Scientist: The target is a histidine triad protein from Eubacteriales: MGCMYCEENENLALLMAPICELPSSRVYLFRNQAYRGRCVVAARNHAEELYELSDEELQGFMQDVKRVCRAVAGTVHPEKINLGLYGDTCKHVHWHIVPKQKDGPDFGGVFQMQPQPQVLLSDAEFETLIEQIREKL

The starting antibody Fv is: VH: EVQLVESGGGLVQPGGSLRLSCAASGFKLFYSAIHWVRQAPGKGLEWVAYIRVFIGIKYYADSVKGRFTISADTSKNTAYLQMNSLRAEDTAVYYCARSNILGIRYTNAFDYWGQGTLVTVSS VL: DIQMTQSPSSLSASVGDRVTITCRASQSISNYLAWYQQKPGKAPKLLIYSASTLQSGVPSRFSGSRSGTDFTLTISSLQPEDFATYYCQQRDSSFTWTFGQGTKVEIK

Modelled complex:
């Protein structure tokens, strides 16, 4: 039972910090801000495939994703938001919300799961970004 | 039920050290920010320190910066305040308090408080 | 640093009175303002957060409002259990939390 989203363990803490809980999900800010504003939206309950969610759960989950996309767009003003749902390593259903800038990394291509070099914000910048996104939810 | 219980207060000489503990129950520190707030006898409230527990982000009041260190041990669900180079003006009741950082409408307020532990710095 | 000026420092009132307490910020701040009640020998209790949102379990006679840099706590009809000291609290952009000086509400 090593699901980092369910256990909220040290492995999760190495990658991201919580922004808030939404009705059907938990929302996190990714620590590596190479794509500034990159978030993760994890389903509230453990499900390993998107199709395992009931219609009601799925509708709520995707409404939460839409809400986060809007908040991120209003915070960092991207040219486009990329969405990715993977799970090869952590099966708990989660969306990557990846803002792309026209003059930024990987515009026109596929975003990297672990982009290099890492871009780590200062503590104050990171906490401020969390608050800015949360205020727009 | 959510509880915070402070311990470790007592009498200490100026220049001494003391470690306060804040044991949490009814919630995980992982989703919390923990504050220390102190109140000198007959005085108002003074914020001392903050930790966003999961990621270890910390802030301190200028009056204690360099002397106090806030920390947490999530395996024990406990936060700490290490107080070094204590001065008479550090004499106070020390409260730990929680900020709920997961609610969409919760912002920087302290929704649960412990009952406090007294620190007396005196010759 | 943002200074919080809380007024009055004390007041006397009777049960049933409408009581108003103000906090003024030295410069514009967000809605990150909270109000607390503290009784002697007890820890503070959160009443209102985000300037105007009532904490769960707090009676509806408490309310908060904002006008520019002025924040107000109102008790619409004072009850015997409301005699206490009240504090406002905010956080600035440098992540420093600051309390007002407190307002003691006493029975007349």
């Amino acid at each position: 039972m090593g699901c980092m989203y369910c256990e909220e363990n040290e492995n999760l803490a190495l990658l991201m910090a919580p922004i808030c809980e939404l009705p059907s999900s938990r929302v996190y800010l990714f620590r590596n801000q190479a794509y500034r504003g990159r978030c993760v939206v994890a389903a509230r309950n453990h499900a390993e495939e998107l199709y395992e969610l009931s219609d009601e759960e799925l509708q709520g989950f995707m409404q939460d994703v839409k809400r986060v996309c809007r908040a991120v767009a209003g915070t960092v003003h991207p040219e486009k938001i990329n969405l990715g749902l993977y799970g090869d390593t952590c099966k708990h259903v989660h969306w990557h919300i990846v803002p792309k800038q026209k003059d930024g990394p990987d515009f026109g291509g596929v975003f990297q799961m672990q982009p290099q070099p890492q871009v780590l914000l200062s503590d104050a910048e990171f906490e401020t970004l969390i608050e800015q996104i949360r205020e727009k939810l | 039920e959510v509880q915070l219980v402070e311990s470790g207060g007592g009498l200490v000489q100026p220049g001494g050290s003391l470690r306060l503990s804040c044991a949490a129950s009814g919630f995980k520190l992982f989703y919390s920010a923990i504050h220390w707030v102190r109140q000198a006898p007959g005085k108002g409230l003074e914020w001392v320190a903050y930790i966003r527990v999961f990621i270890g982000i910390k802030y301190y009041a200028d009056s204690v910066k360099g002397r106090f260190t806030i920390s947490a041990d999530t395996s024990k669900n406990t936060a700490y305040l290490q107080m070094n180079s204590l001065r008479a003006e550090d004499t106070a009741v020390y409260y730990c308090a929680r900020s709920n950082i997961l609610g969409i409408r919760y912002t920087n307020a302290f929704d649960y408080w412990g009952q406090g532990t007294l620190v007396t710095v005196s010759s | 640093d943002i200074q919080m000026t809380q007024s009055p420092s004390s007041l006397s009132a009777s049960v049933g009175d409408r009581v108003t307490i103000t906090c003024r910020a030295s410069q514009s701040i967000s809605n990150y303002l909270a109000w607390y009640q503290q009784k002697p020998g007890k820890a503070p209790k959160l009443l209102i957060y985000s300037a105007s949102t009532l904490q769960s379990g707090v009676p509806s006679r408490f309310s908060g409002s904002r006008s520019g840099t002025d924040f107000t706590l109102t008790i619409s009809s004072l009850q015997p259990e409301d005699f206490a000291t009240y504090y406002c609290q905010q956080r600035d952009s440098s992540f420093t939390w600051t309390f007002g000086q407190g307002t003691k509400v006493e029975i007349k």

Colleague: All structures and outcomes here are a model's predictions, plausible but not checked by measurement.

Scientist: Numbering is sequential in each chain, with H: for heavy, L: for light and no prefix for the target. The first step is H:R52A/H:Y106N, in CDR-H2 and CDR-H3. What happens?

Colleague: The starting design has no reliable pose, so neither old residue has known partners. Predicted affinity falls. The variant's placement is just as uncertain, so contacts offer no explanation. The starting design remains the template, our best so far.

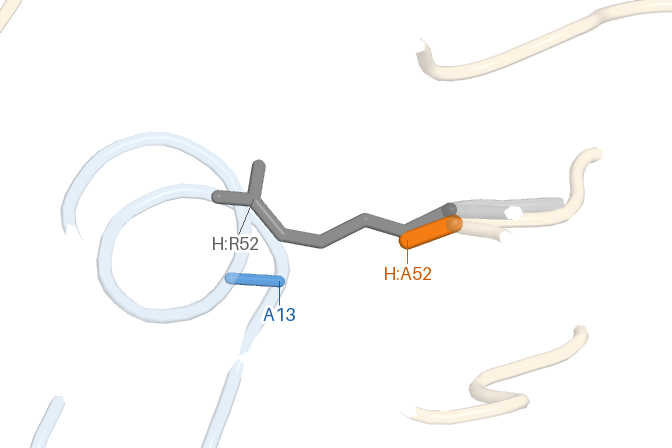
H:R52A near target A13, with the old binder overlaid on the new pose, the old side chain gray, the new one orange and target residues blue. These views use one predicted model apiece and draw its polar contacts as dashes; some don't hold up in repeat predictions, and the text doesn't count them.

Scientist: And H:R52Q alone?

Colleague: The arginine's partners are still unknown. Predicted binding is weaker, again without a trustworthy pose, so the arginine stays. Both replacements remove a positive charge, which might matter against this acidic target.

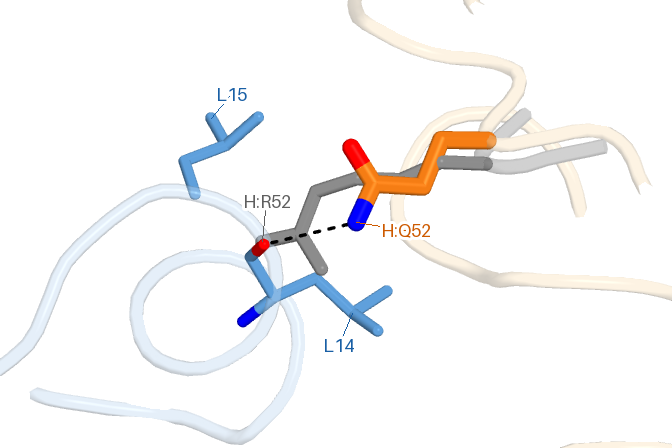
H:R52Q near target L14 and L15, with the old binder overlaid on the new pose.

Scientist: What about H:K28N, in CDR-H1?

Colleague: This lysine cannot be placed against the target either. The mutation is expected to reduce affinity and is dropped. With the pose still unsettled, the reason is unclear.

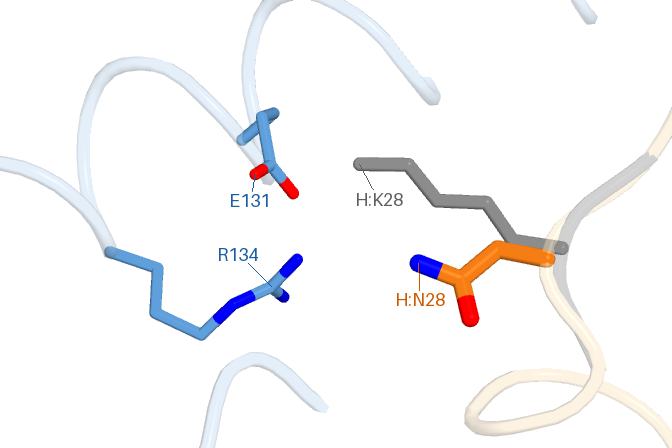
H:K28N near target E131 and R134, with the old binder overlaid on the new pose.

Scientist: In the same loop, how does H:Y31N fare?

Colleague: The tyrosine has no dependable contacts to describe. Predicted affinity rises, and this becomes the template. A credible pose now appears, with the asparagine just grazing E8. So faint a contact explains little, but removing the bulky ring may let the loop settle against the target.

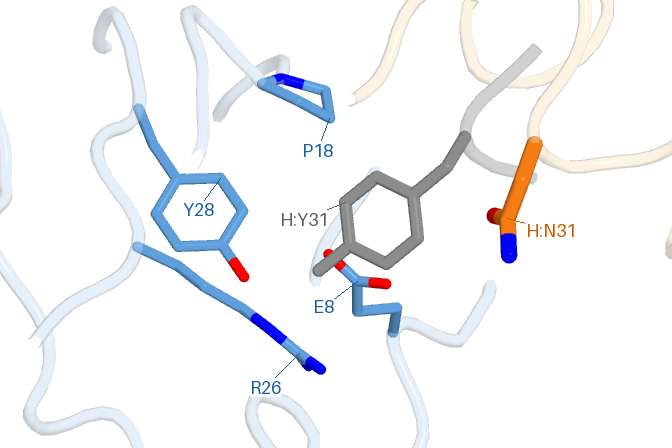
H:Y31N with target E8, P18, R26 and Y28.

Scientist: What does reversing a charge in CDR-H3 with H:R105D do?

Colleague: The arginine has no lasting contact with the target. The step is a predicted gain and is kept. The aspartate has no steady partner either, but neighboring H:I104 now rests against L137. The effect may be indirect, through the loop's shape.

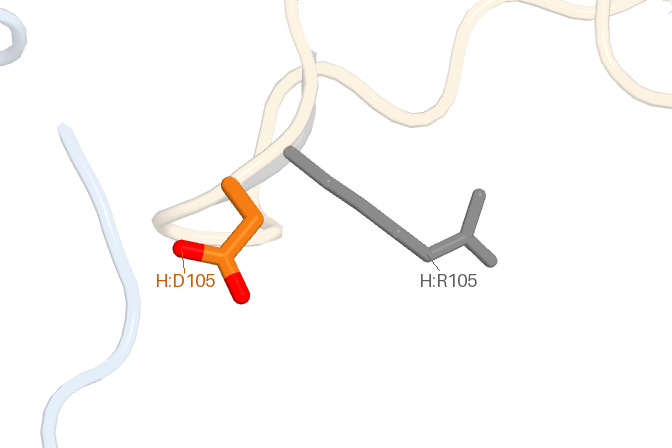
H:R105D, with no target residue near enough to draw.

Scientist: Staying in CDR-H3, what about H:L102M/H:G103S?

Colleague: The leucine lies against P18 and E21 on a target strand, and its backbone hydrogen-bonds to that of E21. The glycine only brushes C20 and R134. The variant is expected to be a stronger binder, so both mutations carry forward. The contacts are essentially unchanged. Flexible methionine might fit better, or serine might stiffen the loop, but neither can be credited separately.

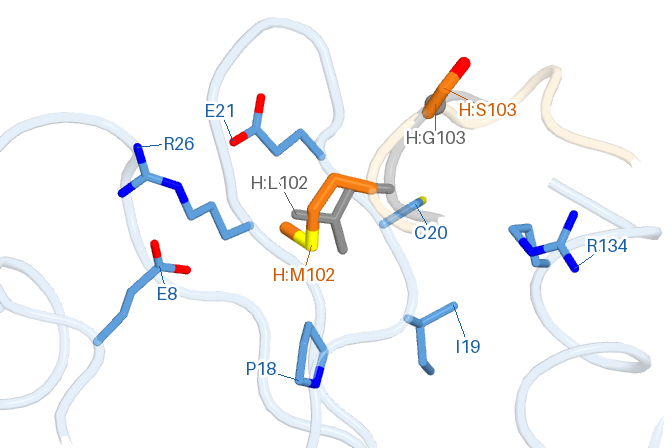
H:L102M/H:G103S with target residues including P18, C20, E21 and R134.

Scientist: Back in CDR-H1, what comes of H:K28H?

Colleague: In this template the lysine lightly touches E7 and E8. Predicted binding is about the same, and the template stands. Histidine makes no steady contact, suggesting that those glancing touches contribute little in this pose.

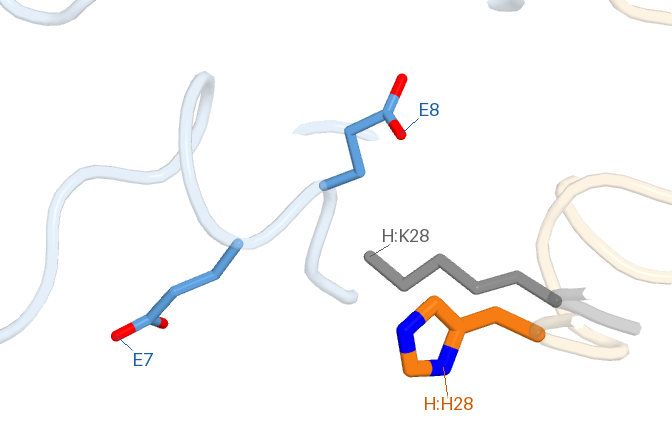
H:K28H with target E7 and E8.

Scientist: How about changing CDR-H2 and CDR-L3 together, with H:I55T/L:F95S?

Colleague: The isoleucine sits against A17, R31 and F126, and the phenylalanine against A124 and E127 on a target helix. Predicted affinity falls sharply, and the pair is discarded. The pose becomes unreliable. Smaller, polar side chains probably give up nonpolar packing, though either mutation or both could be responsible.

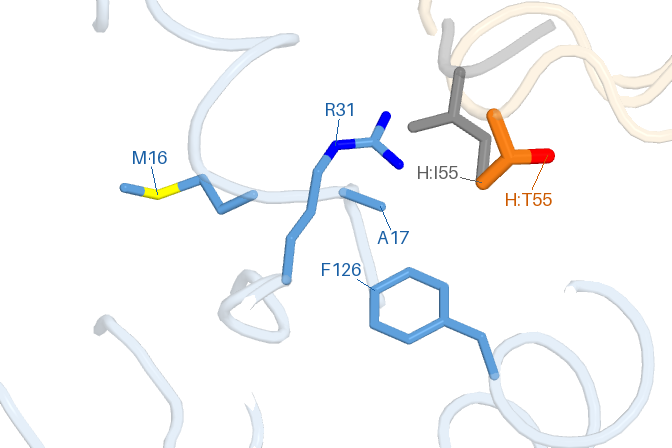
H:I55T with target M16, A17, R31 and F126.

Scientist: And L:Y32I, in CDR-L1?

Colleague: The tyrosine hydrogen-bonds to E135. Predicted affinity holds roughly level, so the template keeps tyrosine. Isoleucine loses steady contact, H:Y106 loses its backbone hydrogen bond to R134, and H:R52 comes close to the like-charged R134. These changes look unfavorable, so the contacts don't account for the outcome.

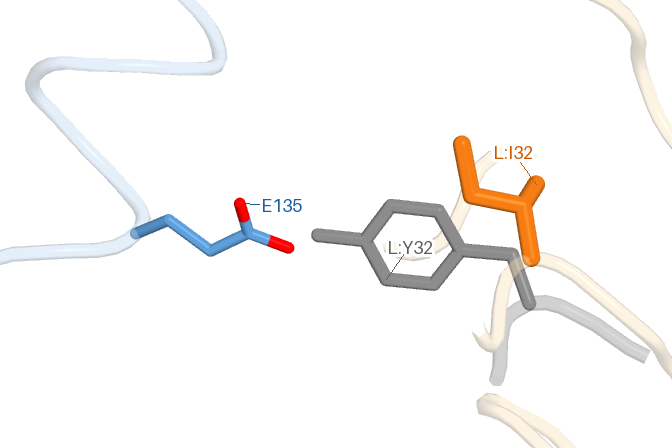
L:Y32I with target E135.

Scientist: What follows from H:F30K/H:I104V?

Colleague: The CDR-H1 phenylalanine leans on E8 and N9, and the CDR-H3 isoleucine on C20. This step is expected to enhance affinity, and both mutations join the template. Lysine hydrogen-bonds to the backbone of E7 and E8, while valine contacts C20 and L137. A positively charged donor plausibly suits that acidic stretch better than a ring, and valine stays nonpolar, but their contributions aren't separated.

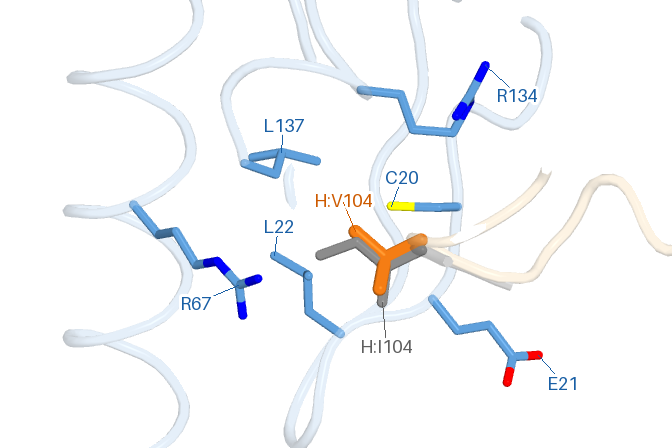
H:I104V with target residues including C20, L22, R134 and L137.

Scientist: What happens with H:Y59T, in CDR-H2?

Colleague: The tyrosine hydrogen-bonds to E127 and to the backbone of A124. Predicted binding is stronger, so threonine is adopted. It has no steady target contact, while L:F95 shifts from A124 to T128. Perhaps the smaller residue lets the binder sit better along the helix, outweighing the lost bonds.

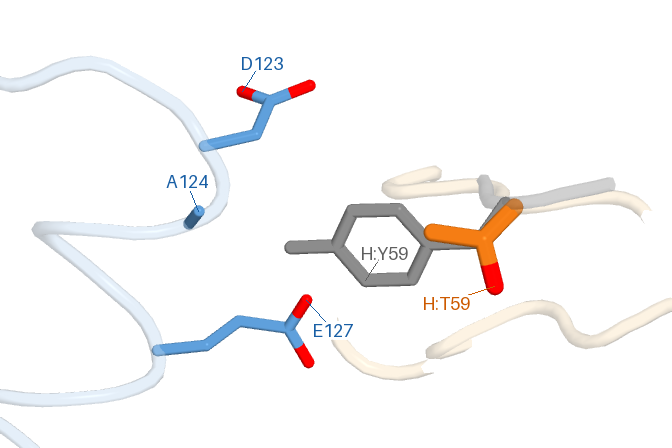
H:Y59T with target D123, A124 and E127.

Scientist: And removing a hydroxyl with H:Y50F?

Colleague: This CDR-H2 tyrosine both presses against E127 and hydrogen-bonds to it. The result is a large predicted loss, so tyrosine stays. Phenylalanine makes no steady contact, and a new hydrogen bond from H:R52 to the P18 backbone doesn't compensate. Since only the hydroxyl differs, its bond to the glutamate probably holds the ring in place.

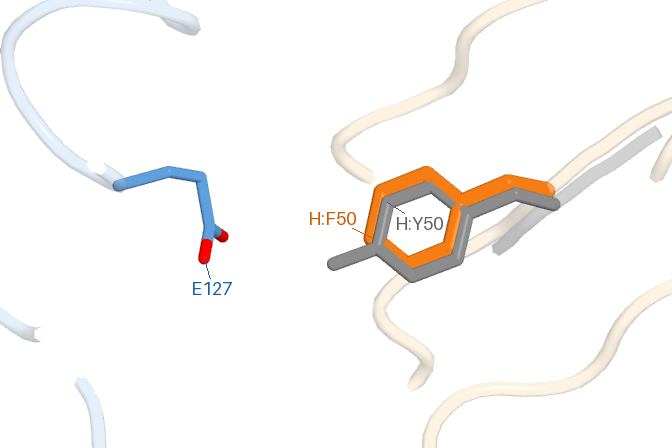
H:Y50F with target E127.

Scientist: What about H:I55E/H:I57L, in that same loop?

Colleague: H:I55 still lies against A17, R31 and F126, and H:I57 against D123 and E127. The variant is expected to be a much weaker binder and is set aside. No dependable pose remains. Burying a charge beside A17 and F126 could be costly even with R31 nearby, though leucine's different branching may also matter.

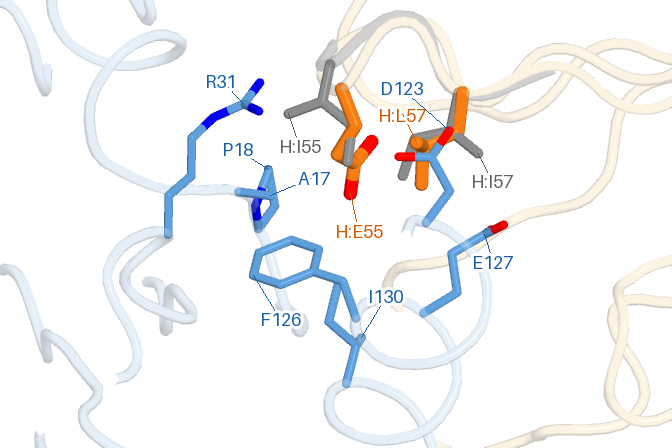
H:I55E/H:I57L overlaid on the earlier design's pose, with target residues including A17, R31, D123, F126 and E127.

Scientist: How does H:K30Y turn out?

Colleague: The lysine donates hydrogen bonds to the E7 and E8 backbone. Predicted affinity drops steeply, and lysine is retained. Tyrosine rests on E8 without those bonds. H:R52 gains a bond to the P18 backbone, but H:F54 loses its packing against E8, and H:Y50 against E127. Lysine therefore seems to help position the wider interface, consistent with the earlier step that replaced phenylalanine here.

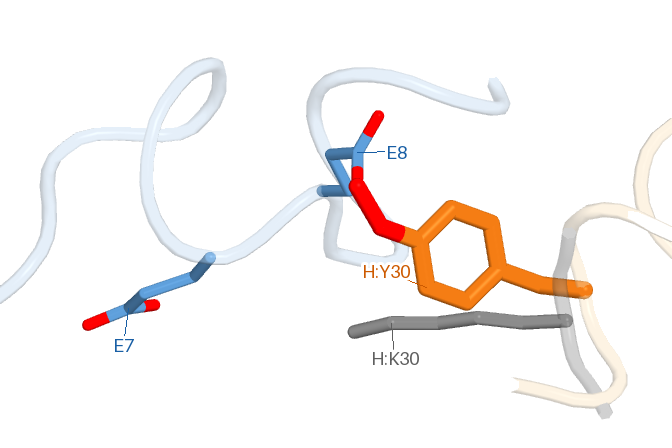
H:K30Y with target E7 and E8.

Scientist: Which design is best overall?

Colleague: The template carrying H:F30K/H:Y31N/H:Y59T/H:L102M/H:G103S/H:I104V/H:R105D, with the light chain unchanged. Its predicted binding is far stronger than the start's, and its interface is confidently modelled.

Its sequence is: VH: EVQLVESGGGLVQPGGSLRLSCAASGFKLKNSAIHWVRQAPGKGLEWVAYIRVFIGIKTYADSVKGRFTISADTSKNTAYLQMNSLRAEDTAVYYCARSNIMSVDYTNAFDYWGQGTLVTVSS VL: DIQMTQSPSSLSASVGDRVTITCRASQSISNYLAWYQQKPGKAPKLLIYSASTLQSGVPSRFSGSRSGTDFTLTISSLQPEDFATYYCQQRDSSFTWTFGQGTKVEIK

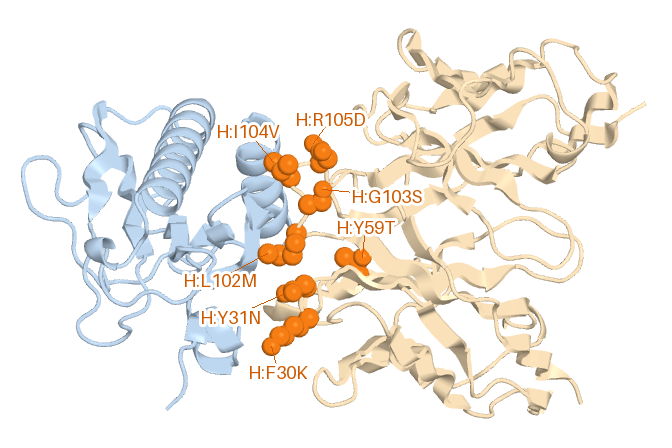
The whole final complex, with the target pale blue, the binder pale orange and side chains that differ from the start as orange spheres.

Scientist: So what does this target want from a binder?

Colleague: The predictions favor positive charges and hydrogen-bond donors facing its acidic stretches. H:K30 bonds to the E7 and E8 backbone, while E127 takes a hydrogen bond from H:Y50 and a salt bridge from H:R52. E131 pairs with L:R91, H:N108 and L:Y32, which also reaches E135, though that tyrosine was replaceable in an earlier template.

They also favor nonpolar packing: H:F54 across E8, L12, A13, A17 and P18, H:I55 against A17, R31 and F126, and H:I57 and L:F95 along the helix around E127. In CDR-H3, H:M102 and H:V104 cover P18, C20, L22 and L137, with backbone hydrogen bonds from H:M102 to E21 and from H:V104 and H:Y106 to R134. Many of these positions were never varied alone.

Smaller polar residues are preferred to tyrosine at H:31 and H:59, and aspartate to arginine at H:105. The predictions argue against a ring at H:30, losing the H:Y50 hydroxyl or replacing H:R52. Polar residues at H:55 also look risky, although they were only tried alongside other mutations.